Interviewer: The target is a bacterial Fido domain-containing protein: MKYPSLEVVLALHEEIIARTGGVSGLRDMALLESALARPQGTFDGRDLYPTLFSKAACLMHSLILNHAFLDGNKRIGVVIAGTLLAMNGYQLEVERQEMVSFALSVAEGKRTVEGIAAWLEAHSKQCWLEES

The starting design is an 81-residue minibinder: SKTVDELVEELISVAKAPDAGSVKSIRKQDRIQQEEREKLGFTKKGIKDLMKELKKSIKENGPEDSLALMRAIVWFGRNTQ

In silico complex, binder last:
């Protein structure tokens, strides 16, 4: 399982702010680090988020709700979930307006991690050719 | 002009070459990243920072992790314009 580094997440947040507006900057590094660590969490030696899509959902949920950045927390939540999927061979394919609407519903507390994982899986395609 | 998917397939091909950790393979990835900057509208700072992470990934973890990061960069460019 390949994960984006903290440095990649920070760089992509700056790009999001440059493209779509808002105030750049990190409000709380510890909350960002916590959000990035959660997908790898275990309980009793077992993964709490065992699938790629549950890990991506955990990232989206935590980044949106932890509010580690000054602005763009919804946007970075969606982007980093998509980043994790792309790094592991899946491409999130959703129209921009639907992506924004879904991220807003997460921010309003209307989605569980399980519900986000199902949504991500339903809107993603495997984008790499099989190795042969 | 190449689609994003075609560029990603080329990056996979470069990463799986027998000499994927060689100077030649690193130069191919650098050139592909520069072409994507021109097409996807990344800032100069953003490309510099992401290129630094790509080179670090090749050095520390091998070319497969660098290709994975390139996939994500291309996806980002497509979905945030």
């Amino acid at each position: 399982m390949k994960y984006p580094s903290l440095e990649v997440v920070l760089a992509l947040h700056e790009e999001i702010i440059a493209r779509t507006g808002g105030v750049s900057g990190l409000r709380d590094m510890a909350l960002l680090e916590s959000a990035l660590a959660r997908p790898q969490g275990t309980f009793d030696g077992r993964d709490l988020y065992p699938t790629l899509f549950s890990k991506a959902a955990c990232l989206m949920h935590s980044l949106i709700l932890n509010h580690a950045f000054l602005d763009g927390n919804k946007r970075i939540g969606v982007v980093i979930a998509g980043t994790l999927l792309a790094m592991n061979g899946y491409q999130l394919e959703v129209e921009r307006q639907e992506m924004v609407s879904f991220a807003l519903s997460v921010a309003e507390g209307k989605r569980t991690v399980e519900g986000i994982a199902a949504w991500l899986e339903a809107h993603s395609k495997q984008c790499w050719l099989e190795e042969s | 002009s190449k689609t994003v998917d075609e560029l990603v397939e080329e990056l996979i091909s470069v990463a799986k070459a027998p000499d994927a950790g060689s100077v030649k393979s690193i130069r191919k990835q650098d050139r592909i990243q520069q072409e994507e900057r021109e097409k996807l509208g990344f800032t100069k700072k953003g490309i510099k920072d992401l290129m630094k992470e790509l080179k670090k990934s090749i050095k520390e973890n091998g070319p497969e992790d660098s290709l994975a990061l390139m996939r994500a960069i291309v996806w980002f460019g497509r979905n945030t314009q």

How does it sit?

Designer: The structures, and whether each mutation helps or hurts binding, are computed rather than measured. Binder helix 3 lies against the target helix bearing E7, V8, A11 and L12, while the preceding loop meets target E15. On binder helix 4, W75 nestles among target V79, G82, A86, Q91 and L92, and F76 covers target L12, E15, I16, R19 and V79.

Interviewer: With that as the working design, does the binder mutation L69→M make it bind more or less avidly?

Designer: Far less avidly, by prediction. L69 on helix 4 rests against target V8, and the methionine candidate has no reliable pose. A longer, more flexible chain may fit that spot poorly.

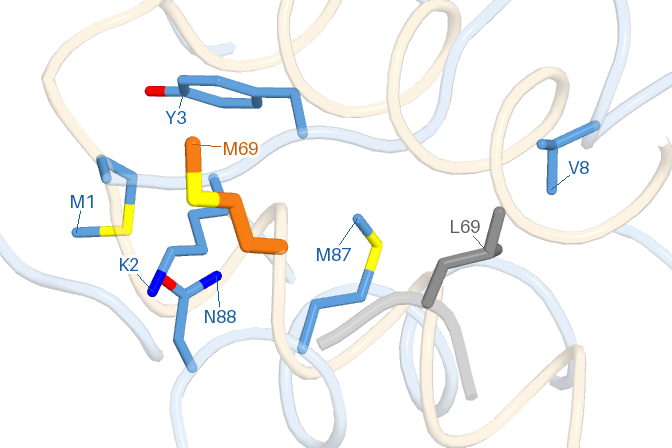
L69→M near target K2, V8 and M87, with the old side chain gray, the new one orange and target residues blue. Each close-up shows one of several predicted models, with close polar atoms joined by dashes; a bond that most other predictions lack is treated as absent in the text.

Interviewer: How does A72→E change binding?

Designer: It sharply erodes predicted binding. A72 on helix 4 sits against target T83. No dependable pose remains, perhaps because a large, charged group is forced into space suited to a methyl.

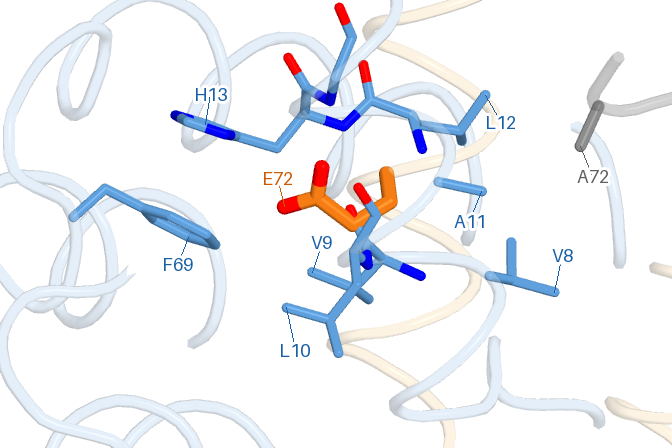
A72→E with target V8, A11 and L12.

Interviewer: Is W75→Y with F76→V favourable?

Designer: No, it is predicted to be very unfavourable. Both helix 4 rings pack broadly, and W75 also hydrogen-bonds to the backbone of target L92. The candidate cannot be placed with confidence; shrinking both residues probably sacrifices much of that packing.

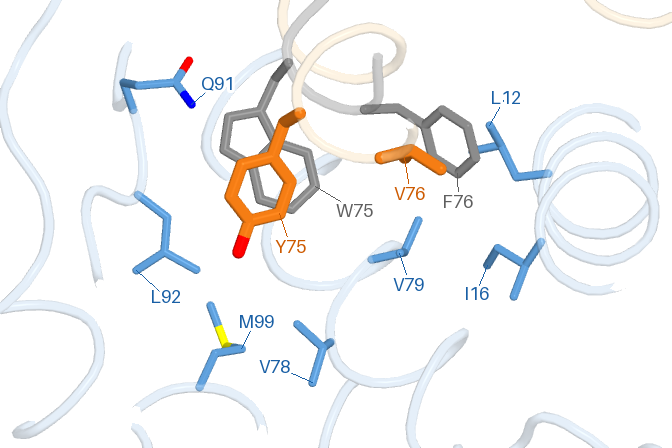
W75→Y and F76→V with target L12, I16, V79 and L92.

Interviewer: Does F42→W bind more or less avidly?

Designer: Much less avidly, as modelled. Loop residue F42 leans on target E15. With tryptophan the pose becomes uncertain, suggesting that phenylalanine's particular shape matters.

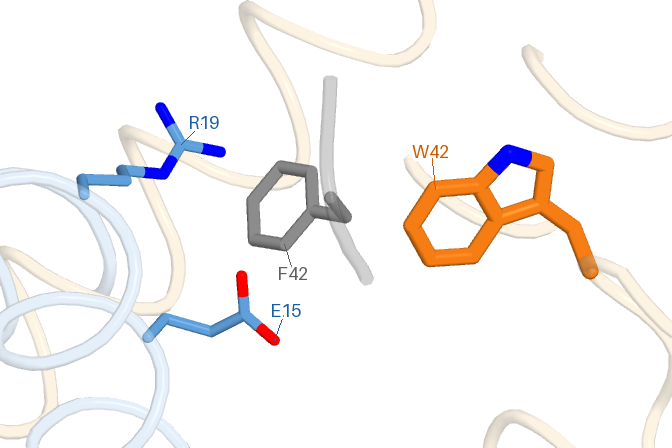
F42→W beside target E15 and R19.

Interviewer: What do L50→V and E64→L do?

Designer: They greatly weaken computed binding. L50 on helix 3 touches target A11 and L12, whereas E64 on helix 4 only grazes target K2. No convincing pose emerges. Losing leucine's fit is a plausible cause, though the mutations are not separated.

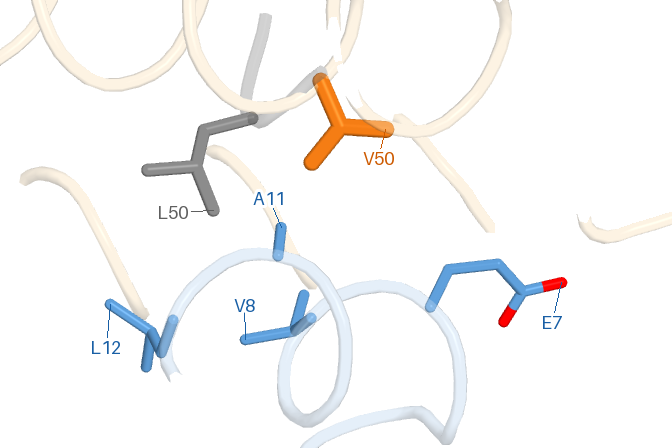
L50→V with target V8, A11 and L12.

Interviewer: Is Q81→E a favourable change?

Designer: No, the prediction is strongly unfavourable. The binder's last residue makes a backbone hydrogen bond with target R96. Glutamate might seem a natural partner for arginine, yet the pose becomes unreliable, and the contacts do not explain why.

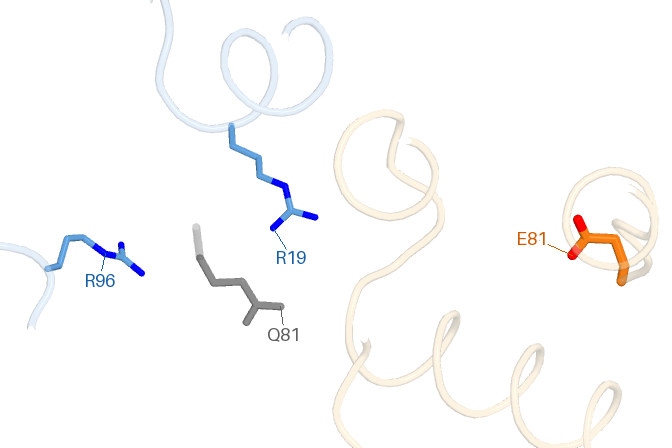
Q81→E with target R19 and R96.

Interviewer: Do I12→V and W75→F tighten or loosen binding?

Designer: They are expected to loosen it greatly. I12 on helix 1 has no lasting target contact. Phenylalanine at 75 lacks the ring NH that can bond to target L92, which may help explain the absence of a trustworthy pose.

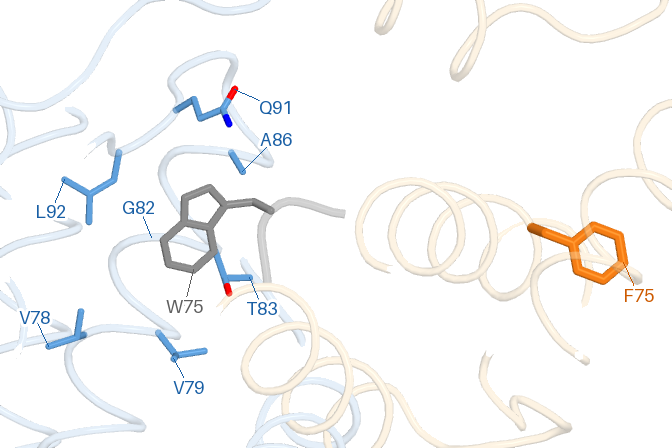
W75→F among target V79, G82, A86 and L92.

Interviewer: How does R71→I affect binding?

Designer: It erodes modelled binding severely. R71 on helix 4 lies against target W128, and the isoleucine candidate finds no clear placement. Arginine's reach and flat, charged tip probably suit that aromatic ring.

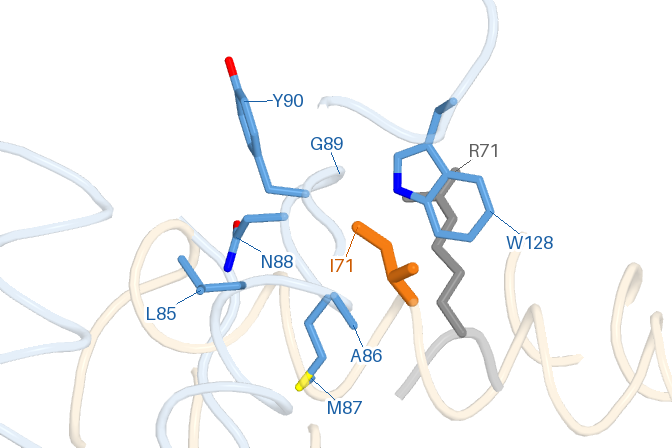
R71→I near target A86, M87 and W128.

Interviewer: Is G41→Q with W75→Y favourable?

Designer: No, it is computed to be far worse. Loop residue G41 only brushes target R19, while W75 packs extensively. The new pose is uncertain. The loop may need glycine's flexibility, or tyrosine may fail to reproduce tryptophan's fit.

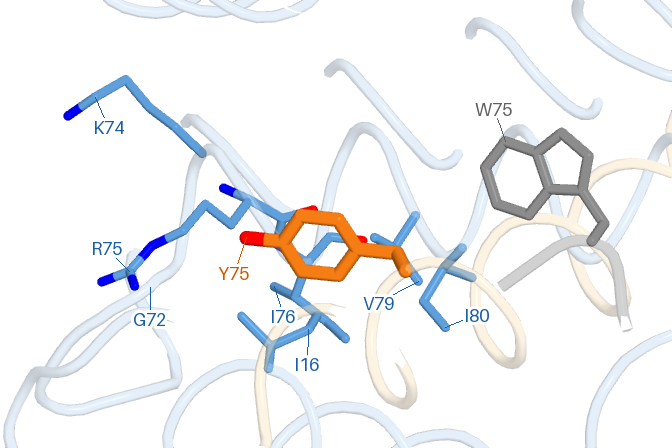
W75→Y with target I16, R75 and V79.

Interviewer: Does the candidate with I12→M and F42→V bind more or less avidly?

Designer: Far less avidly, in the prediction. Binder I12 has no regular target contact to lose, but valine may be too short to replace F42 against target E15. There is no reliable pose to confirm that.

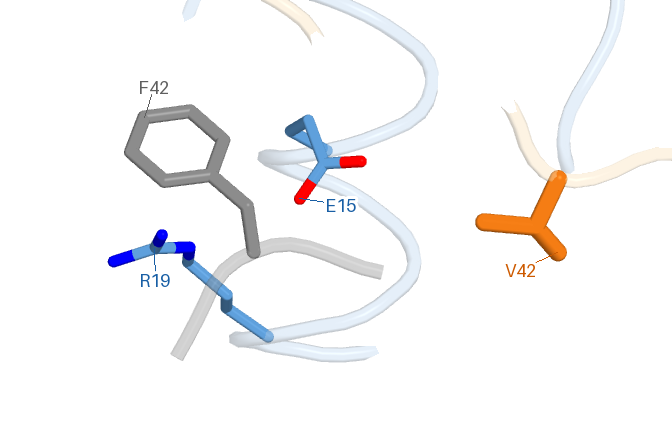
F42→V beside target E15 and R19.

Interviewer: What does D30→V do?

Designer: It boosts predicted binding and joins the working design. Neither residue at this helix 2 position steadily touches the target, so contacts do not explain the gain. The effect may lie within the binder's own fold.

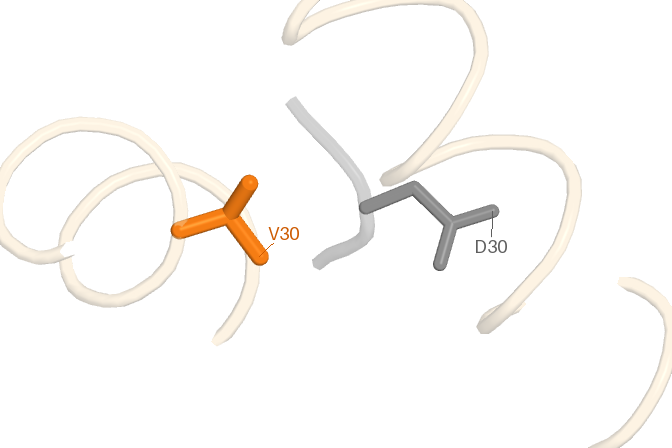
D30→V, with no target residue close enough to draw.

Interviewer: Is adding E53→H and Q81→L favourable?

Designer: No, it is modelled as highly unfavourable. E53 on helix 3 touches target E7 and V8, and Q81 bonds to target R96. Removing the like charge near E7 sounds helpful, but no credible pose survives, and either mutation could be responsible.

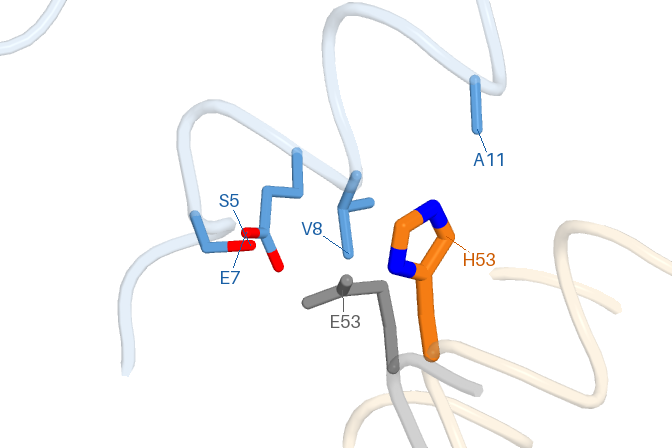
E53→H with target S5, E7 and V8.

Interviewer: With A68→P and N79→F, does it bind more or less avidly?

Designer: More avidly, by prediction, and both helix 4 mutations are kept. P68 retains alanine's contacts with target K2 and M87. N79 hardly reaches target L92 and M99, whereas F79 presses against both, plus target V78, V79 and V94. Binder W75 also gains target T83. Covering that hydrophobic patch plausibly helps, though proline's share is unknown.

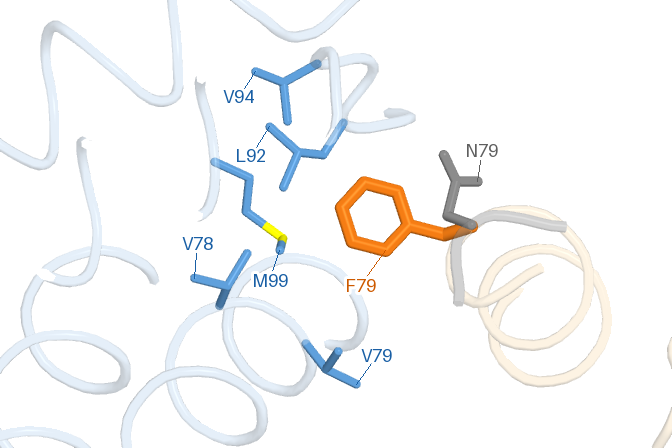
N79→F among target V78, V79, L92, V94 and M99.

Interviewer: How do L50→I and P68→L change binding?

Designer: They erode computed binding heavily. L50 meets target A11 and L12, and P68 meets target K2 and M87; the candidate has no settled placement. Different branching at 50 or extra bulk at 68 could spoil the fit.

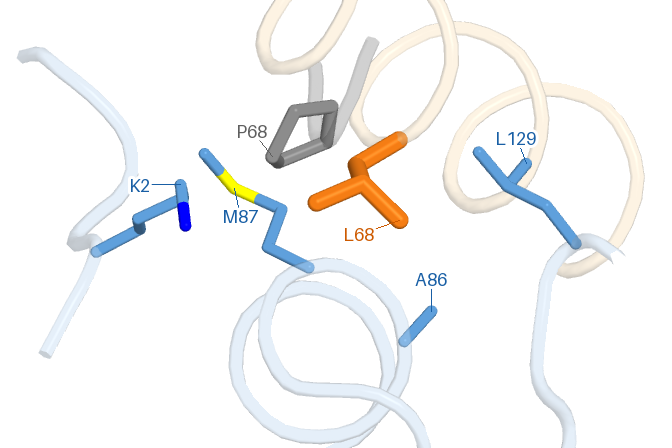
P68→L near target K2, A86 and M87.

Interviewer: Are E36→I and D65→Y favourable?

Designer: Yes, they are predicted to be, and both enter the working design. Position 36 on helix 2 has no steady target contact either way. On helix 4, D65 by now only skims target K2, while Y65 lies against target K2 and M87 and hydrogen-bonds to the backbone of target Y3, which may account for the gain. Binder G41 adds a backbone bond with target R19, although F79 loses target V79, L92 and M99.

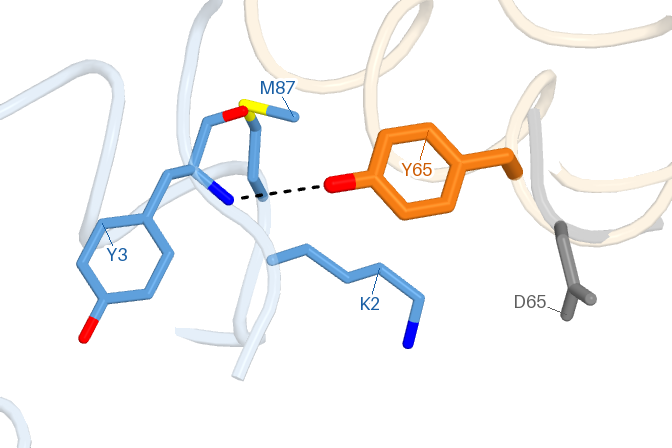
D65→Y with target K2, Y3 and M87.

Interviewer: Do F42→L and F76→Y make binding more or less avid?

Designer: Much less avid, as computed. L42 still touches target E15, and Y76 keeps phenylalanine's current partners while adding target R19. Binder F79 regains target M99. However, G41 and G46 lose their backbone bonds with target R19 and E15, and W75 loses target T83. The pair may nudge the wider interface out of alignment.

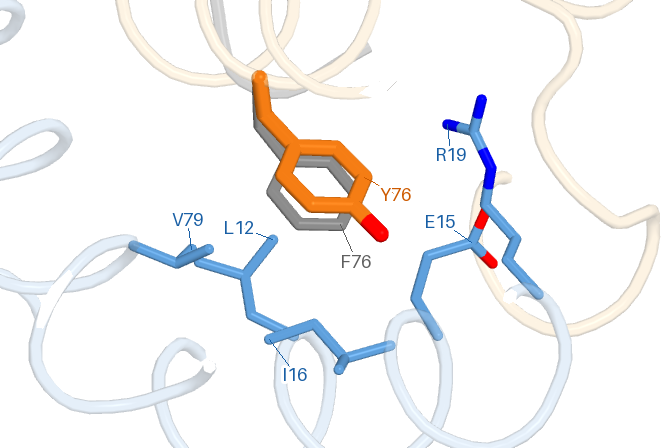
F76→Y among target L12, E15, I16, R19 and V79.

Interviewer: What is the effect of G46→A with Y65→E?

Designer: They boost modelled binding, and both are carried forward. On helix 3, A46 packs against target E15 in place of glycine's backbone bond. E65 trades tyrosine's contacts for a salt bridge with target K2. Binder T80 gains target I16, while G41 loses its bond with target R19 and T43 its packing against target E15. Charge pairing, alanine's preference for helices, or both may help.

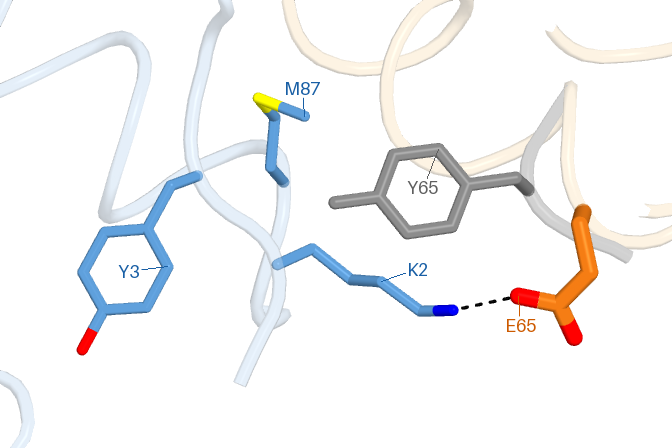
Y65→E with target K2, Y3 and M87.

Interviewer: Are the binder mutations V8→I and R78→I favourable?

Designer: No, they are expected to be very unfavourable. These positions, on helices 1 and 4, make no persistent target contact before or after. Binder F76 loses packing against target R19, and T80 against target I16, suggesting an indirect effect whose size the contacts hardly explain.

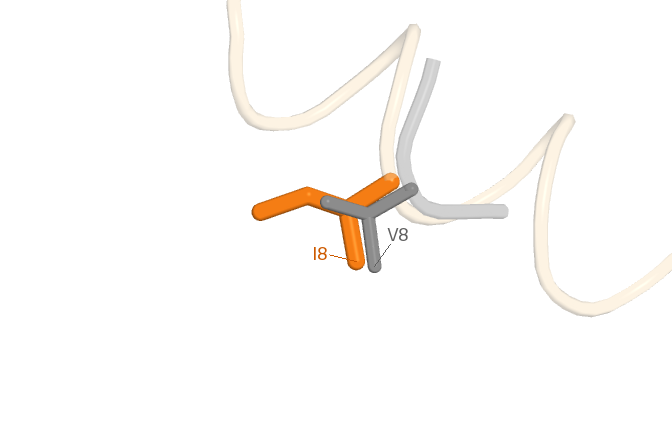
Binder V8→I, with no target residue close enough to draw.

Interviewer: Which design comes out best overall?

Designer: The one carrying D30→V, E36→I, G46→A, D65→E, A68→P and N79→F. It is predicted to bind far better than the start, with a confidently modelled interface. Its sequence is: SKTVDELVEELISVAKAPDAGSVKSIRKQVRIQQEIREKLGFTKKAIKDLMKELKKSIKENGPEESLPLMRAIVWFGRFTQ

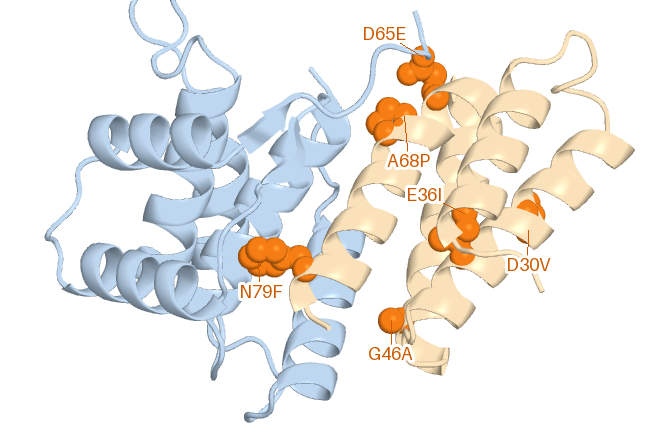
The whole final complex, with the target pale blue, the binder pale orange and side chains that differ from the start as orange spheres.

Interviewer: What does this target want from a binder?

Designer: The predictions favour an aromatic core on helix 4: tryptophan at 75 bonding to the backbone of target L92, phenylalanine at 76 over target L12 and I16, and probably phenylalanine at 79 against target V78 and V94. Around it they favour leucines at 50 and 69, a small alanine at 72, and F42 and T43 against target E15. At the rim, binder E65 pairs with target K2, R71 meets target W128 and E131, and T80 and Q81 bond to target R19 and R96 respectively.

They disfavour glutamate at 72 or 81, isoleucine at 71, and even conservative swaps at 42, 50, 69, 75 and 76, although the evidence for 50, 75 and 76 comes only from paired mutations. The predicted gains come from keeping that core intact while varying its edges and helix 2.